The binder in this story covers a mixed surface on a chagasin domain-containing protein (proteinase inhibitor family I42) from Herpetosiphon. A short helix offers hydrophobic side chains, neighboring strands add a tyrosine, a valine and an arginine, and the surrounding loops expose acidic residues and backbone groups.

The target sequence: MACGHSQGAFIPVYPSPAQPRPTLTPYQPMRQDTALIVDLPIAALQPTVYLTMDISQTLQFASSMRDIPLEWNMKFDPLVWDATAQGIPIVSDGVMQADPPATIRLVPQARGSTTMRIFLRYDPCQGCETVWRETHYEITIQ

The starting design, a helical minibinder of 78 residues: GIEKYAELLKTNLSKDQVIEIANKIIQDIKDNGLDPNEVIEEFMELHKAYVEEFGKDSKPVLYVRIVIGELFKYADQQ

Predicted complex (target, then binder):
């Protein structure tokens, strides 16, 4: 599964001093039992997502956009995270297909601050412009 | 809400007509000071509903995907 990362320009959403605009609502993950569940396409509306979690919790990534051709690439610190999809270990910087998206489950192995980057490619239609988004996750594991 | 656009997206449309609808939605977002994230979430729910109703390869589902793509691009430019 070689998906080319044809680098599109991801344009971060940020305020302009000369032009007032609505402030985007910061992304909040769903919290269920011992998991934080992030909806990847929704979170991708933010240039940076800030998460605080307990070392006893898991971090899970999923997509509410089923039956649509999405690809993700995740860059994470493998010393901090034990990462699986459908029970199979995954590597940092691997390309994941979204249909159906496997829930990506990350179990923290260390306390502290870590950064994760998630790169999304969305192709709405044949002949449509490809949408590229990169979201930076700043995670504090307590 | 988005109901009037949802009804239009169930009709026979060209790609240019779908993009025109998306531009009208973006104009409504601007005119009413709406949160683009909330609107995108509404169309994601519509996509889910239309997959169930019409099937994943149907034209209404394709049109919703195109609208979502335009909304992502708008949000990214903010």
């Amino acid at each position: 599964m070689a998906c080319g990362h044809s680098q599109g320009a991801f344009i971060p959403v940020y305020p302009s001093p000369a032009q007032p605009r609505p402030t985007l609502t910061p992304y909040q993950p769903m919290r269920q039992d011992t998991a934080l569940i992030v909806d990847l396409p929704i979170a991708a509306l933010q240039p940076t997502v800030y998460l605080t979690m307990d070392i006893s919790q898991t971090l899970q990534f999923a997509s509410s956009m089923r039956d649509i051709p999405l690809e993700w690439n995740m860059k994470f610190d493998p010393l901090v995270w034990d990462a699986t999809a459908q029970g199979i270990p995954i590597v940092s910087d691997g390309v994941m297909q979204a249909d159906p998206p496997a829930t990506i489950r990350l179990v923290p192995q260390a306390r502290g601050s870590t950064t994760m980057r998630i790169f999304l490619r969305y192709d709405p239609c044949q002949g449509c412009e490809t949408v590229w988004r990169e979201t930076h996750y700043e995670i504090t594991i307590q | 809400g988005i109901e009037k656009y949802a009804e239009l997206l169930k009709t026979n449309l060209s790609k240019d007509q779908v993009i025109e609808i998306a531009n009208k939605i973006i104009q409504d977002i601007k005119d009413n000071g709406l949160d683009p994230n909330e609107v995108i979430e509404e169309f994601m729910e519509l996509h889910k509903a239309y997959v169930e109703e019409f099937g994943k390869d149907s034209k209404p589902v394709l049109y919703v995907r195109i609208v979502i793509g335009e909304l992502f691009k708008y949000a990214d430019q903010q």

Every structure and outcome here is computed, and none comes from a binding experiment. Each variant is made from the best design so far, called the parent, and replaces it only by doing better. All mutations are in the binder.

The F72L/D76N variant is predicted to bind about as well as the starting design, which stays the parent. On helix 4, leucine keeps the phenylalanine's contacts with target Y122, V131 and R133 but loses target L45. N76 trades a salt bridge to target R133 for hydrogen bonds with that arginine and the backbone of target W132. The pose also shifts, so losses and gains may be cancelling.

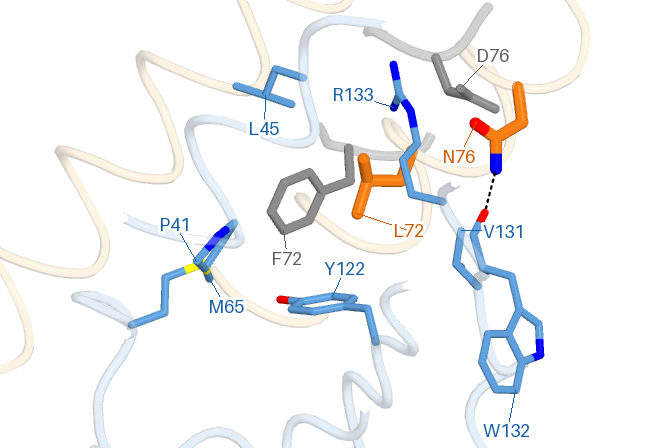
F72L and D76N beside target L45, Y122, V131, W132 and R133, with old side chains in gray, new ones in orange and target residues in blue. Only one of the repeated predictions is pictured each time, with dashes for its possible hydrogen bonds; some don't hold up in repeat predictions, and the text doesn't count them.

Next to the parent, the K15I/D35V variant is expected to bind worse. Isoleucine on helix 2 cannot make the lysine's hydrogen bond to the backbone of target G127. In a binder loop, V35 rests against target P22 and L24, where aspartate only grazed the leucine, but the added packing apparently does not cover the pair's costs.

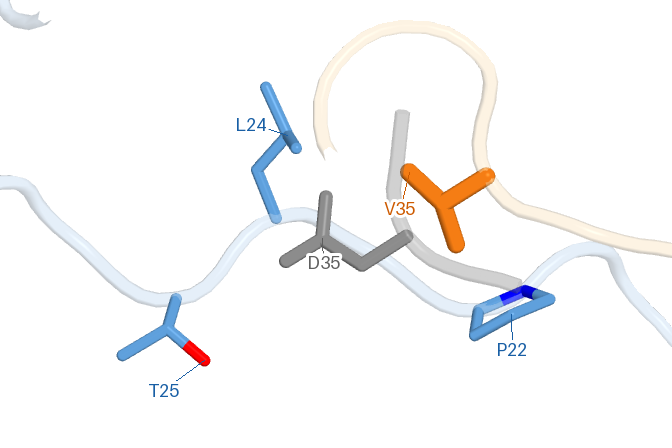
D35V with target P22, L24 and T25.

If the parent takes K73T, modelled binding becomes far weaker. K73, on helix 4, forms a salt bridge with target E129 and lies against target V131. Threonine holds neither contact, probably because it is short and uncharged, and the binder shifts.

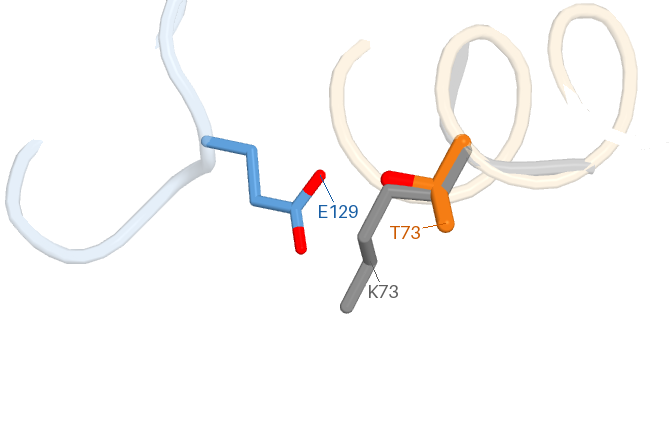
K73T near target E129, with the old binder laid onto the new pose.

Predicted affinity after N37Q and H47K stands far below the parent's. These helix 3 positions originally touch target L45 and I68, respectively. The variant cannot be placed reliably on the target, so there are no new contacts to show which mutation is responsible.

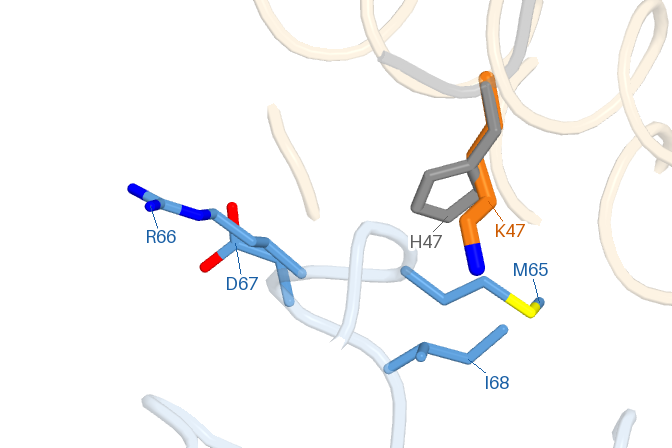
H47K near target M65, R66, D67 and I68, with the variant laid onto the parent's pose.

The N37L/F72Y variant is predicted to bind worse. Position 37 swaps target L45 for target L24, while tyrosine keeps all of the phenylalanine's partners. The cost could lie in that swap or in accommodating a hydroxyl at a largely hydrophobic site.

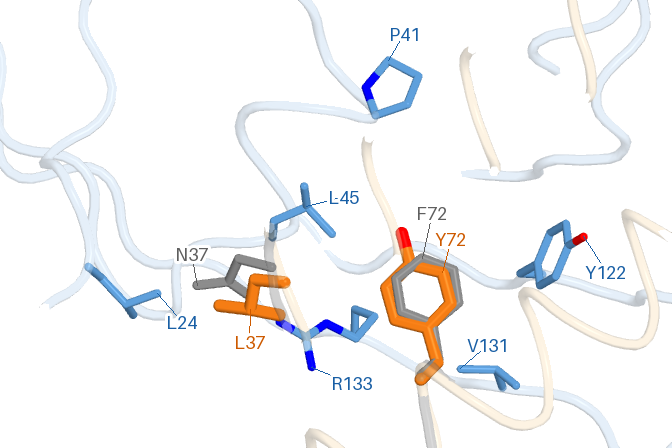
N37L and F72Y among target L24, L45, Y122, V131 and R133, with the old binder laid onto the new pose.

Compared with the parent, L34M is expected to bind about equally well. This loop leucine only brushes target P22, and methionine finds no lasting partner, so little seems to be at stake.

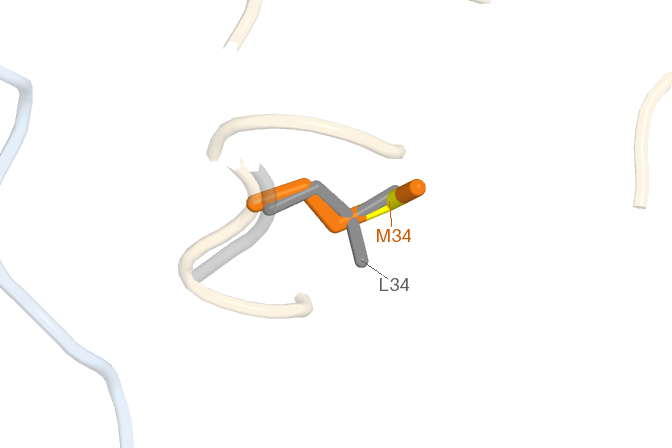
L34M, with the old binder laid onto the new pose and no target residue close enough to draw.

With Q78V, the design is predicted to bind about as strongly as before. The binder's terminal glutamine hardly reaches target R21, and valine makes no stable contact.

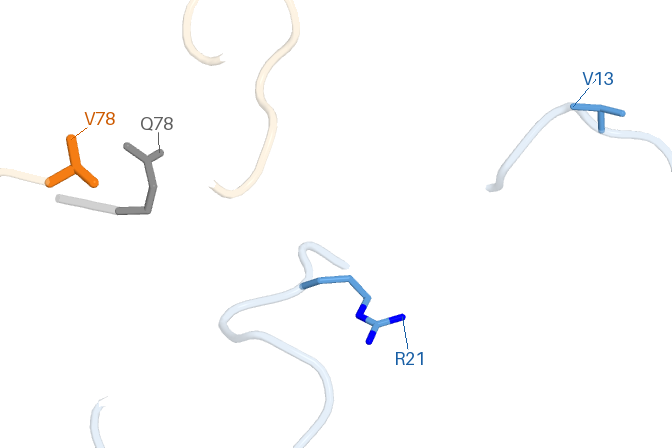
Q78V with target V13 and R21.

Computed affinity after K15R and D76N rises above the parent's, and both mutations are carried forward. R15 gives up the hydrogen bond to target G127 and just skims that loop. N76 again replaces the salt bridge with hydrogen bonds to target R133 and the W132 backbone. An amide can both donate and accept hydrogen bonds, which may suit this strand, though neither mutation is tested alone.

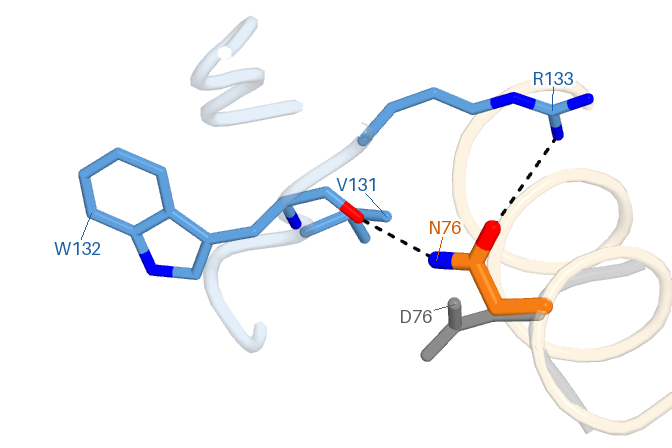
D76N beside target V131, W132 and R133, with the old binder laid onto the new pose.

The R65K/F72Y variant is predicted to bind far worse than this new parent, and it has no dependable pose. In the parent, R65 on helix 4 lies against target P69 and P124 and hydrogen-bonds to the latter's backbone. Lysine may be a poor substitute for arginine's broad, flat tip, but F72Y also alters a well-packed position and could share the blame.

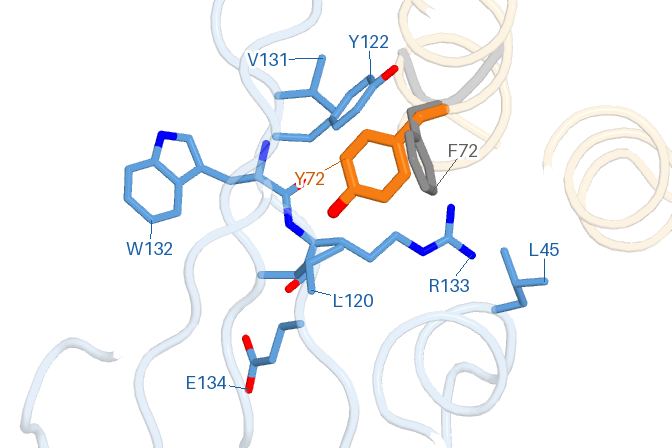
F72Y among target L45, Y122, V131 and R133, with the variant laid onto the parent's pose.

Next to the parent, G69P is expected to bind far worse. The glycine sits lightly against target Y122, P124 and V131. Proline presses on target P124 and E129, and the binder moves, gaining some contacts but losing others with target M65, I68 and P69. Proline adds bulk and lacks a backbone NH, so it may both crowd the interface and distort helix 4.

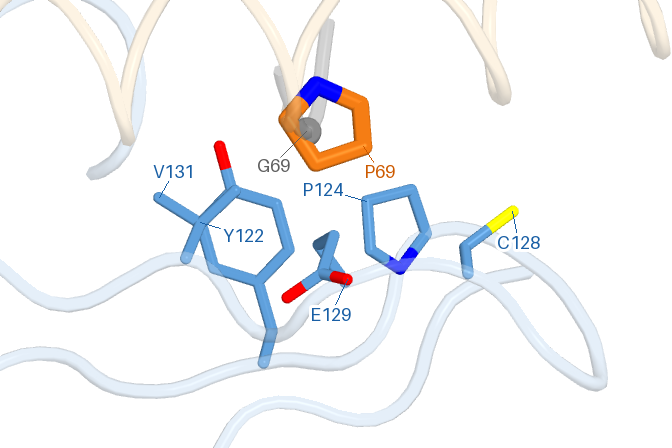
G69P with target Y122, P124, E129 and V131.

If P36L and K56E are introduced, predicted binding is far weaker. P36 on helix 3 has no regular partner, while the loop residue K56 touches target D67. No reliable pose emerges, but glutamate could repel that aspartate, and replacing proline could unsettle the start of the helix.

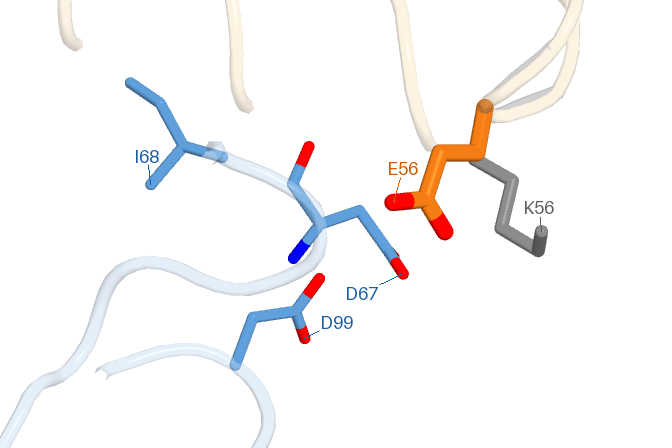
K56E near target D67, I68 and D99, with the variant laid onto the parent's pose.

Modelled affinity after F72E falls far below the parent's. The ring had nestled among target L45, Y122, V131 and R133, and with glutamate the binder finds no convincing placement. Burying a charge here probably costs more than the nearby arginine can repay.

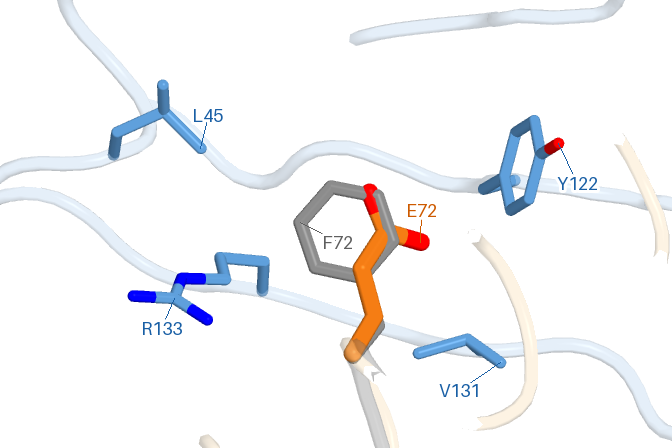
F72E among target L45, Y122, V131 and R133, with the variant laid onto the parent's pose.

The P36Y/I68S variant is predicted to bind far worse, and its pose is uncertain. I68 on helix 4 had leaned on target Y122, a hydrophobic contact that small, polar serine is unlikely to keep. Replacing P36 may also matter, even though it makes no lasting contact.

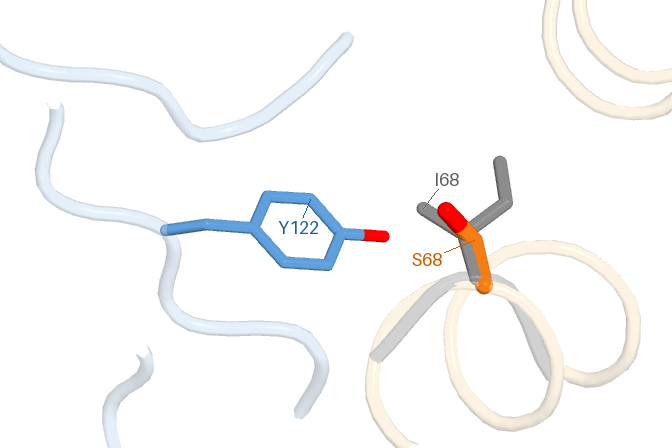
I68S beside target Y122, with the variant laid onto the parent's pose.

Against the parent, N37K is expected to bind far worse. By now N37 touches target L24 and L45 and hydrogen-bonds to target R133. The variant has no trustworthy pose, plausibly because lysine brings extra length and a positive charge close to that arginine.

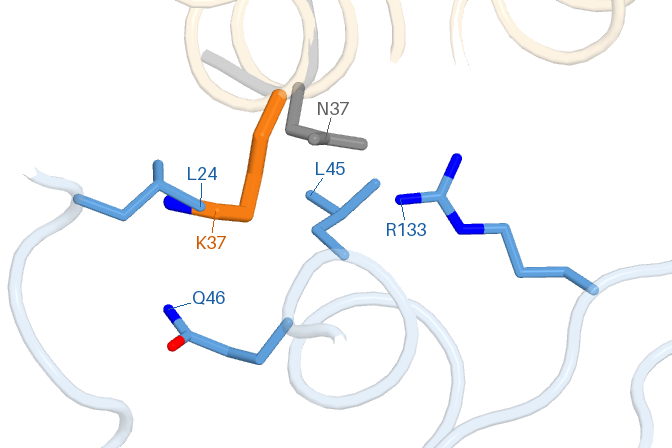
N37K near target L24, L45 and R133, with the variant laid onto the parent's pose.

Given L34E and M44L, the design is predicted to bind more strongly, and it becomes the parent. In the outgoing parent, L34 touches target Y14 and its backbone hydrogen-bonds to target R21, whereas E34 only grazes that arginine. On helix 3, L44 keeps the methionine's partners, target L45 and M65. Elsewhere, binder H47 gains target M65 and binder F72 loses target L45. These contacts do not clearly explain the gain.

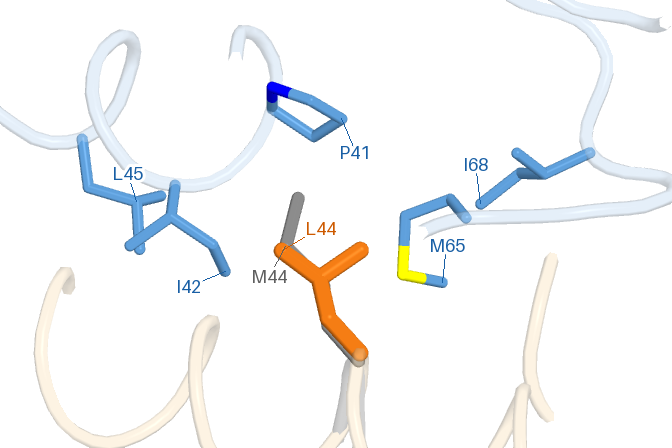
M44L with target P41, I42, L45, M65 and I68.

Predicted affinity after E34Y and E38Q is about level with the parent's, so neither is kept. Position 34 exchanges a faint touch on target R21 for one on target P22, and position 38 lies against target L24 with or without its charge. Binder D35 loses a hydrogen bond to that leucine's backbone, with no evident net cost.

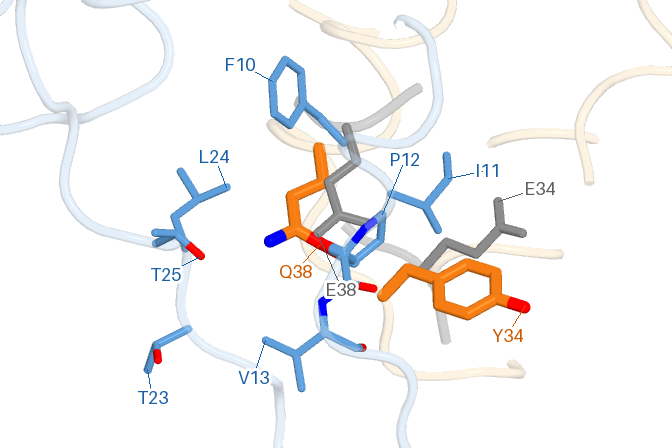
E34Y and E38Q near target P12, V13, T23, L24 and T25.

The F72V variant is predicted to bind far worse. Valine still touches target V131 and R133 but no longer reaches target Y122, and binder D35 and H47 lose hydrogen bonds to the target backbone. Leucine did reach the tyrosine in the roughly neutral F72L/D76N variant, which suggests that this site needs size as well as hydrophobicity.

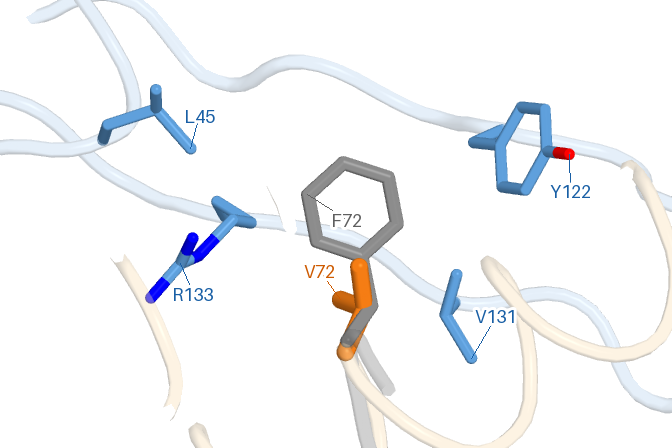
F72V among target L45, Y122, V131 and R133.

Next to the parent, K48Q is expected to bind better, and it is kept. On helix 3, glutamine preserves the lysine's contact with target M65 and adds a hydrogen bond to the backbone of target R66. That bond, perhaps helped by removing a positive charge near an arginine, seems to outweigh the loss of binder D35's hydrogen bond to target L24.

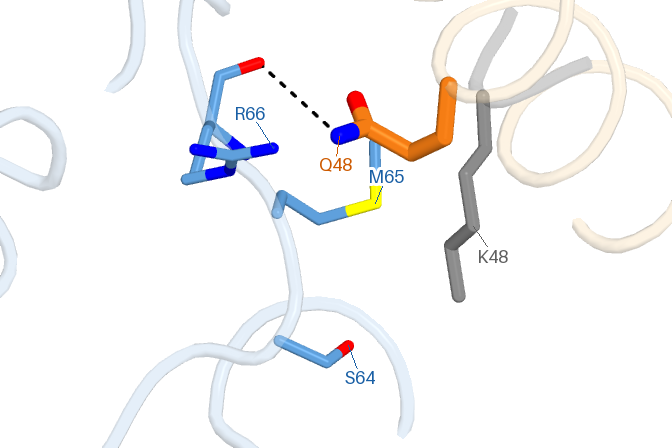
K48Q beside target S64, M65 and R66.

This is the best design overall. It carries K15R, L34E, M44L, K48Q and D76N, has a confidently modelled interface, and is predicted to bind far better than the start.

Its sequence: GIEKYAELLKTNLSRDQVIEIANKIIQDIKDNGEDPNEVIEEFLELHQAYVEEFGKDSKPVLYVRIVIGELFKYANQQ

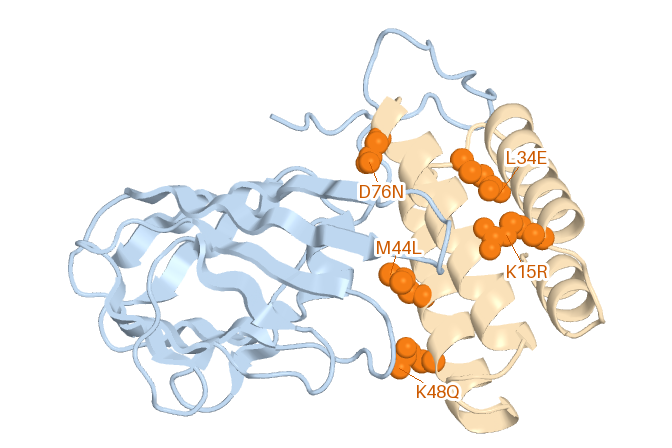
The whole final complex, with the target in pale blue, the binder in pale orange and side chains that differ from the start as orange spheres.

For this target, the predictions favor an interface carried by two binder helices. On helix 4, they favor a large hydrophobic side chain at 72 that reaches target Y122, and a long, positive one at 73 to pair with target E129. I68 adds hydrophobic packing, while R65 and N76 hydrogen-bond to the target backbone, though these three were changed only in pairs. On helix 3, the favored arrangement is a compact amide at 37 beside target R133, a hydrophobic residue at 44 against target L45 and M65, and glutamine at 48 to reach the backbone of target R66.

Binder positions 34 and 78 appear tolerant. The changes that the predictions most clearly advise against are a small or acidic residue at 72, a short neutral one at 73, lysine at 37, and proline in place of the glycine at 69.